# Reading a nanobody interface on a DDE domain-containing protein

The surface our nanobody covers consists of a stretch of beta strand and a neighbouring helix, where hydrophobic side chains lie among charged ones. It belongs to a DDE domain-containing protein from Candidatus Calditenuaceae archaeon HR02.

Target sequence: MFMGFLDGLRTPVPVVLYALFLIDDTEVRLGGSSAWFFIAYEPLERKILGMWLSWTRNQLVVERFLRELVRRFGRHPVYADGGSHYLAACKSLGLEHRV

Starting nanobody: QVQLQESGGGLVQAGGSLTLSCAVSGLTLIIANMGWFRQAPGKEREFVAAINSIEDKTYYTDSVKGRFTISRDNAKNTVFLQMNSLKPEDTAVYYCAADDRWFEGPPVDEEDYAYWGQGTQVTVSS

Computed backbone of the complex, before any changes:
Amino acid sequence: MFMGFLDGLRTPVPVVLYALFLIDDTEVRLGGSSAWFFIAYEPLERKILGMWLSWTRNQLVVERFLRELVRRFGRHPVYADGGSHYLAACKSLGLEHRV
Amino acid sequence: QVQLQESGGGLVQAGGSLTLSCAVSGLTLIIANMGWFRQAPGKEREFVAAINSIEDKTYYTDSVKGRFTISRDNAKNTVFLQMNSLKPEDTAVYYCAADDRWFEGPPVDEEDYAYWGQGTQVTVSS
Repeated sequence: MFMGFLDGLRTPVPVVLYALFLIDDTEVRLGGSSAWFFIAYEPLERKILGMWLSWTRNQLVVERFLRELVRRFGRHPVYADGGSHYLAACKSLGLEHRV
Repeated sequence: QVQLQESGGGLVQAGGSLTLSCAVSGLTLIIANMGWFRQAPGKEREFVAAINSIEDKTYYTDSVKGRFTISRDNAKNTVFLQMNSLKPEDTAVYYCAADDRWFEGPPVDEEDYAYWGQGTQVTVSS
């Protein structure tokens, strides 16, 4: 393929097509206190998209995490547990929630 | 409350060097990303450099590669920007930025950072 405009594309521009977000969280002990580790994964690309360690686990922190995922990677269905904080955060952001 | 404080700015002749530092205080967990942005008079603020402590990766805008080096002292929560071979077009207010979340991809946009310093002036005379 030898079109002149392709010569101007020397900087890598990865085109990644994500299909879904798999979100999970787990409790982590830190110096006698508990925090929650959040992870977002795209299983079809086998790629971790985000990680965050938070002192709280509620709708507001999930919504903050999801909003940034959407800003960076686009809007996609969210696979997570059926917890009310995921349900509420997805509803608030207009994202499809799947269990 | 997270606070960022820049230092090390000043006036330097073209070809000279400066080291900027940024101290981060008030963090409750970890910092995933720290970076430097700059704003020249009459221009939009632009990305300069970033360092990610989770992946131990560094990122630079093309115009500073080979001249600027970002580094981090995790024990002190301090990031540095070593600026060598300075040019008049490097004249700007330099801002430190930080974020406690990690996301895939180069953290090169202003929206990637939750916390910002007040800025330090760097002036490069010809």

Residues are numbered sequentially along each chain, without an antibody numbering scheme. All structures and effects here come from computation, not experiment.

Initially, the binder's CDR3 lies along target residues K47 to W52 and against the helix from R64 to F73, while CDR1 reaches target L53 to W55. Each candidate is built from the template, the best design so far, and compared with it.

## L29->G and E111->D

With L29->G and E111->D applied, binding is presumably reduced. Binder L29 rests against target L53, S54 and W55, whereas glycine makes no lasting contact. In CDR3, the shorter D111 only grazes target R71 and E68. Either loss could be responsible, and we keep the template.

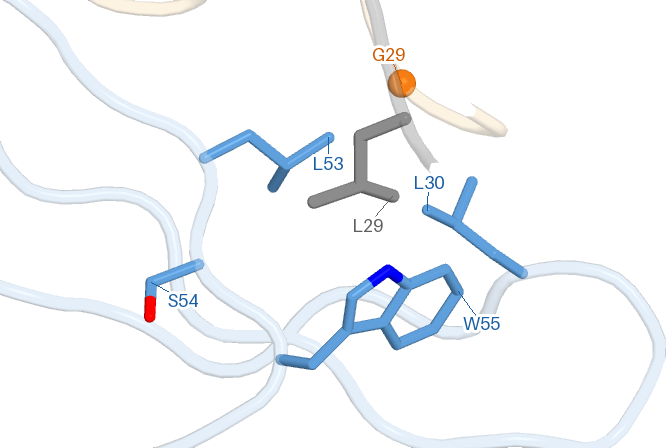
L29->G near target L53, S54 and W55, with old side chains gray, new ones orange and target residues blue. Each close-up shows one of several predicted models, with close polar atoms joined by dashes; a bond that most other predictions lack is treated as absent in the text.

## E55->G

The predicted effect of E55->G is a large drop in engagement, with no reliable pose. Binder E55, in CDR2, has no consistent target contact, so contacts do not explain this.

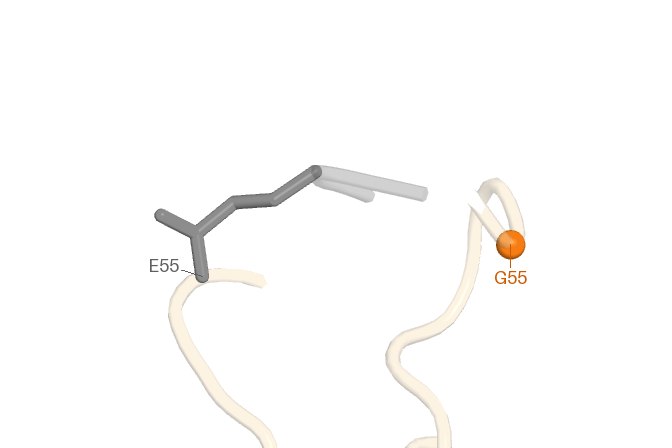
E55->G laid onto the template's pose, with no target residue close enough to draw.

## T28->V

The T28->V variant's engagement likely remains steady. Valine resembles threonine in shape but lacks its hydroxyl, and the hydrogen bond to target W55 disappears. That bond seems to contribute little. The template retains T28.

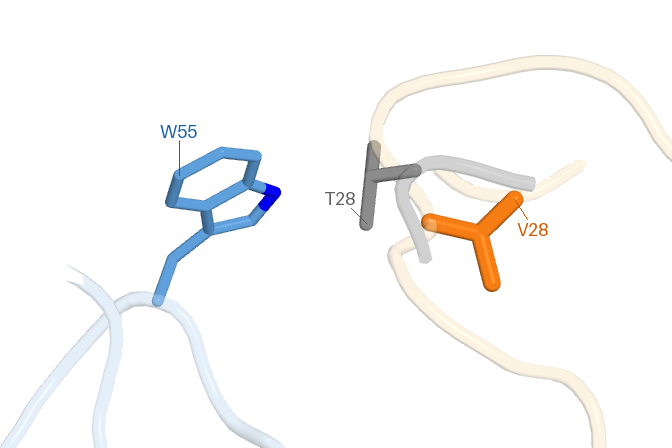
T28->V beside target W55.

## N33->T and E104->D

With N33->T and E104->D, binding is expected to strengthen. Binder position 33 has no stable target contact before or after. D104 keeps the backbone hydrogen bond to target L49 and the packing against L49 and F73, and adds a salt bridge to K47.

Elsewhere, binder I30 gains contact with target L30, and binder I31 with target M51 and L53, while binder L29 and W102 lose some packing. The salt bridge may help, but neither substitution is tested alone. This becomes the template.

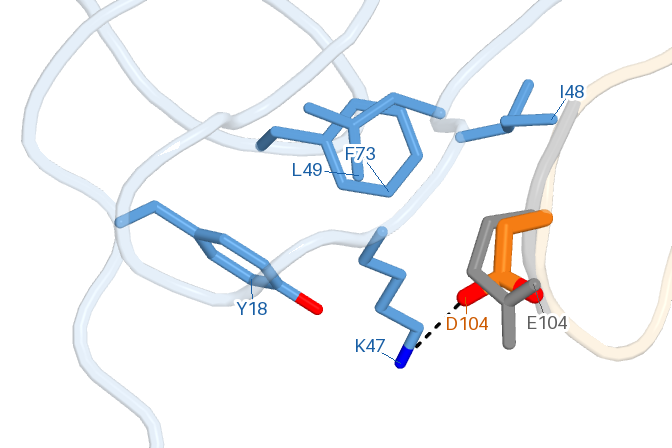
E104->D among target K47, L49 and F73.

## R101->W and W102->F

Together, R101->W and W102->F sharply reduce predicted engagement, leaving no convincing pose. Binder R101 lies against target W52, R64 and E68 and hydrogen-bonds to the R64 backbone, despite the two arginines' like charge. Binder W102 covers target I48, G50 and M51 and pairs backbone to backbone with M51. A bulkier ring at 101 or a smaller one at 102 could disturb this fit, so we keep both originals.

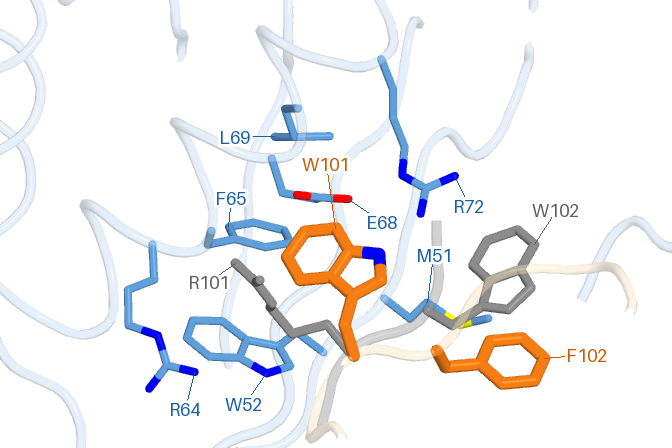
R101->W and W102->F near target M51, W52, R64 and E68.

## D100->W and R101->I

Engagement likely fades steeply with D100->W and R101->I, and no dependable pose emerges. Binder D100 hydrogen-bonds to target W52 and forms a salt bridge with R64. The two hydrophobic replacements remove the charged groups here, which plausibly undoes a polar network. The template stands.

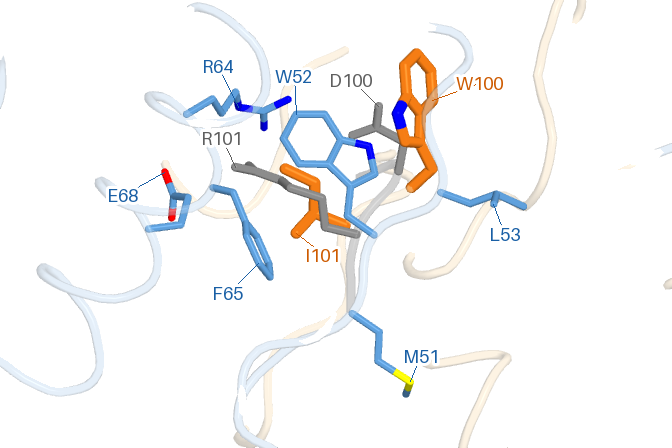
D100->W and R101->I near target W52, R64 and E68.

## F103->L

With F103->L applied, binding is presumably much weaker, and the pose becomes uncertain. Binder F103 sits between the target's strand and helix, touching G50, F65, E68, L69 and R72. Leucine is also hydrophobic, so its rejection suggests that the ring's size and flat shape matter.

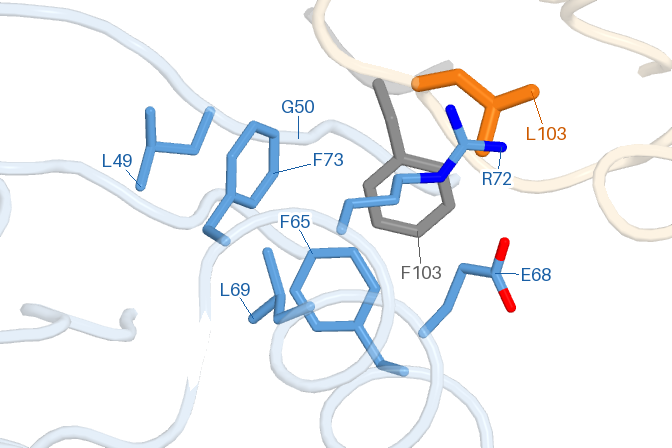
F103->L laid onto the template's pose among target G50, F65, E68, L69 and R72.

## A114->D

The computed effect of A114->D is improved engagement. Binder A114 only brushes target R64, whereas aspartate forms a salt bridge with it. Binder D99 gains one too, so R64 now meets D99, D100 and D114. This single substitution suggests that the arginine favors acidic neighbours, and we carry it forward.

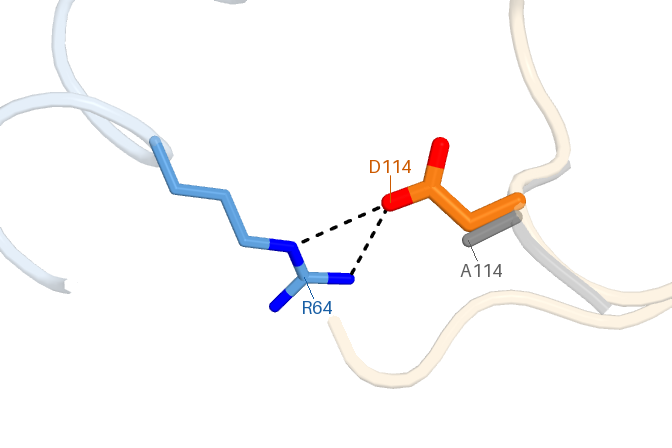
A114->D beside target R64.

## F103->L and Y115->F

The variant with F103->L and Y115->F likely loses much of its engagement, and lacks a credible pose. Binder Y115 only skims target R64. Since F103->L alone has a similar effect, we learn only that removing the tyrosine's hydroxyl does not compensate. Neither is kept.

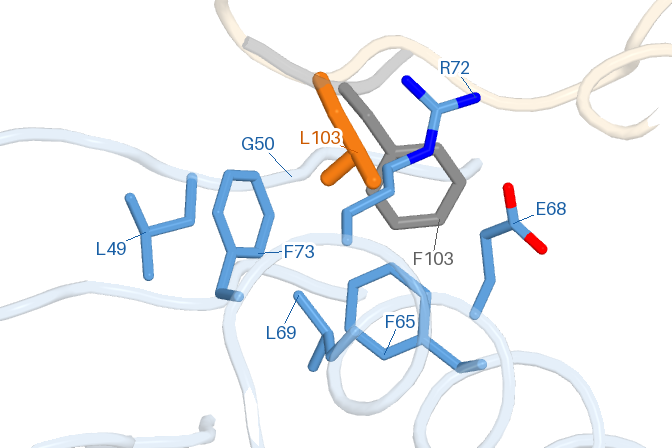
F103->L laid onto the template's pose near target F65, L69 and R72.

## L29->Y

With L29->Y, binding is predicted to weaken. Binder L29, whose contacts vary between models, here touches target L53, S54 and W55; tyrosine holds none of them. As with glycine, the packing is lost, suggesting that a medium aliphatic side chain fits best. Leucine stays.

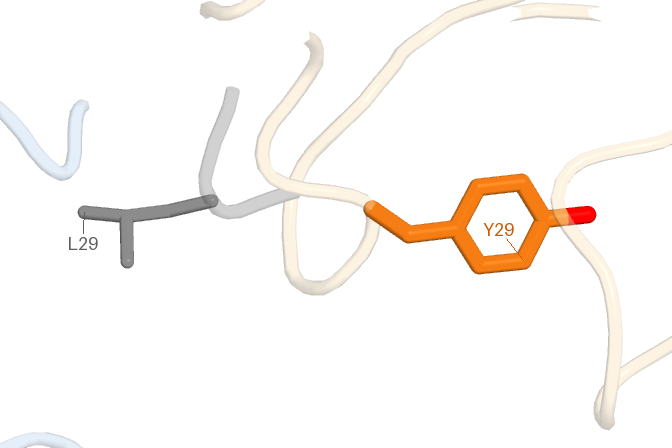
L29->Y with the old binder laid onto the new pose and no target residue close enough to draw.

## D100->L

The modelled effect of D100->L is a large loss of engagement. Leucine gives up the hydrogen bond to target W52 and the salt bridge to R64, and scarcely reaches M51 and L53. Binder D99 and R101 also lose contacts with R64, and binder D112 its packing against target R72. D100 appears to organize its neighbours, and we retain it.

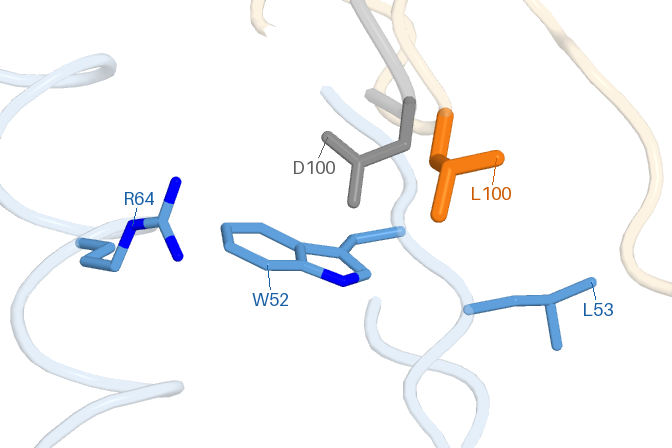
D100->L near target W52, L53 and R64.

## D104->F and D114->Y

Engagement likely falls a long way with D104->F and D114->Y, and no trustworthy pose remains. These rings replace the binder's salt-bridge partners for target K47 and R64, respectively. Losing both pairings may be the cause, but we cannot apportion the effect. The template is unchanged.

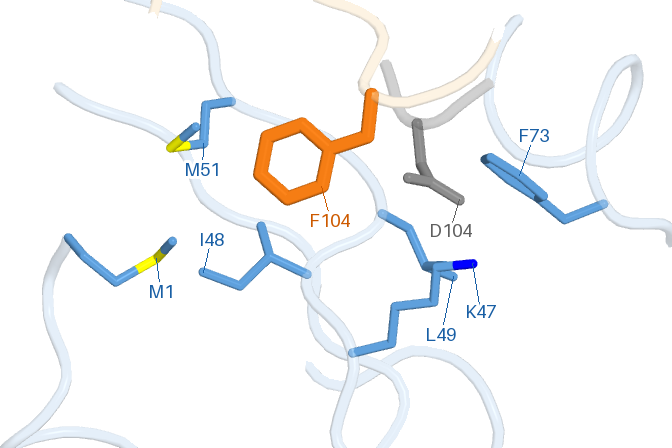
D104->F laid onto the template's pose near target K47, L49 and F73.

## L29->F and E111->L

With L29->F and E111->L applied, binding is presumably greatly reduced, without a settled pose. Another ring replaces binder L29 beside target L53 to W55, and leucine cannot reproduce the salt bridge that binder E111 now makes with target R71. Both could contribute, and neither is kept.

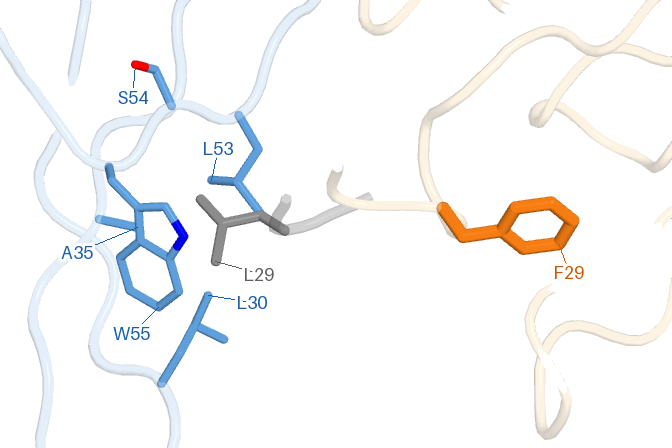
L29->F laid onto the template's pose near target L53, S54 and W55.

## D100->E and D104->Y

Predicted engagement drops sharply with D100->E and D104->Y. Binder E100 keeps the charge but loses target W52 and R64, barely reaching M51, and binder D99 and R101 again lose contacts with R64. Binder Y104 gives up the K47 salt bridge but preserves the packing and backbone bond. The resemblance to D100->L suggests that glutamate's extra length is the problem. We keep the template.

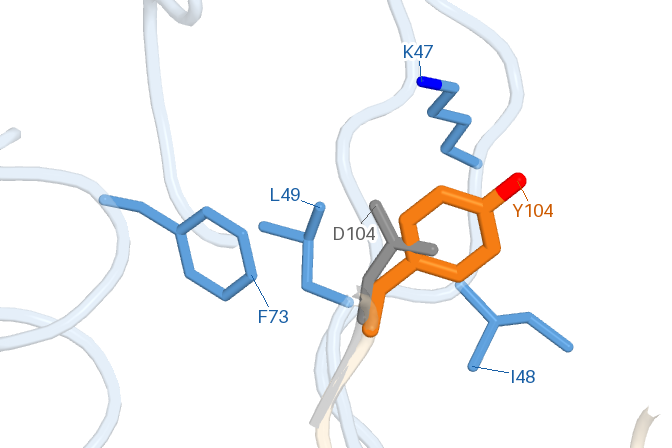
D104->Y among target K47, L49 and F73.

## I30->T

The I30->T variant's engagement likely fades. Binder I30 packs against target L53, which the smaller, more polar threonine hardly touches. Binder E111 gains a backbone hydrogen bond with target R71, apparently too little to offset the lost hydrophobic contact. Isoleucine stays.

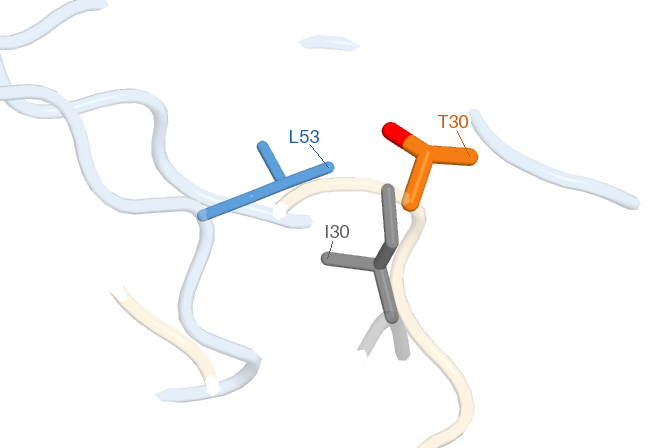
I30->T beside target L53.

## D56->G and D104->Y

With D56->G and D104->Y applied, binding is presumably enhanced. Binder position 56, in CDR2, makes no persistent target contact either way. Y104 trades the salt bridge with target K47 for a hydrogen bond, still packing against K47, L49 and F73 and bonding to the L49 backbone. Binder T28 regains its hydrogen bond to target W55.

Tyrosine is evidently acceptable here, which casts further suspicion on D100->E in the earlier pair, though the gain cannot be assigned to either present substitution. This becomes the template.

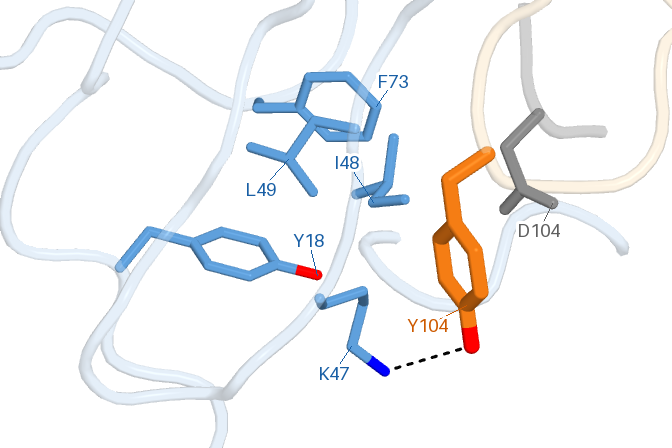
D104->Y with target Y18, K47, L49 and F73.

## W102->R and F103->Y

The expected effect of W102->R and F103->Y is a severe loss of engagement, with no clear pose. Arginine puts a charge where binder W102 covers target I48, G50 and M51, and tyrosine adds a hydroxyl where binder F103 meets target F65 and L69. Either may suit these hydrophobic surroundings poorly. The template stands.

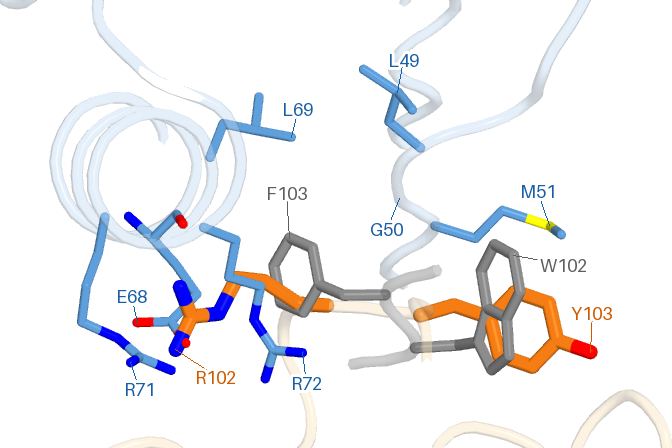
W102->R and F103->Y laid onto the template's pose near target G50, M51, E68 and L69.

## The resulting design

The best design carries N33->T, D56->G, E104->Y (by way of aspartate) and A114->D. Its predicted binding is far better than the starting nanobody's, and its interface is modelled with confidence.

Final nanobody: QVQLQESGGGLVQAGGSLTLSCAVSGLTLIIATMGWFRQAPGKEREFVAAINSIEGKTYYTDSVKGRFTISRDNAKNTVFLQMNSLKPEDTAVYYCAADDRWFYGPPVDEEDYDYWGQGTQVTVSS

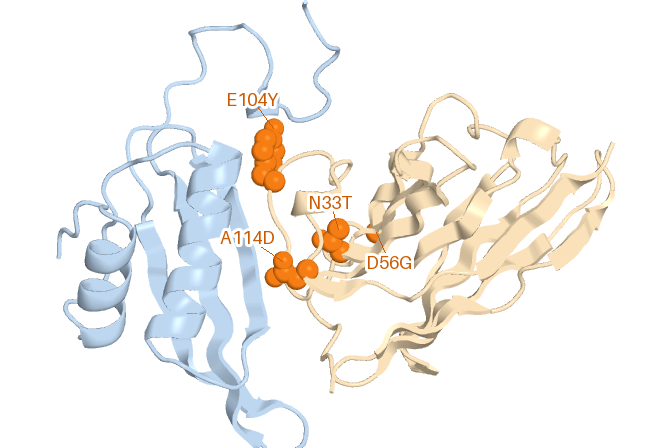
The final complex, with the target pale blue, the binder pale orange and side chains that differ from the start as orange spheres.

## What this target wants from a binder

The predictions favor a CDR3 that bonds to the backbone of target L49 and M51, with phenylalanine at binder position 103 wedged between strand and helix. They also favor keeping binder R101 and W102, although these are changed only in paired substitutions. Binder position 104 is more permissive, accepting an acid or a tyrosine beside target K47.

The target's arginines favor acidic partners: binder D99, D100 and D114 for R64, and binder E111 and D112 around R71 and R72. Position 100 appears to need aspartate specifically. In CDR1, aliphatic side chains are preferred at 29 and 30, while the hydroxyl at 28 seems dispensable.

The models argue against shrinking binder F103, replacing D100, putting a ring at 29, or assuming that a residue without target contacts, such as binder E55, is free to change.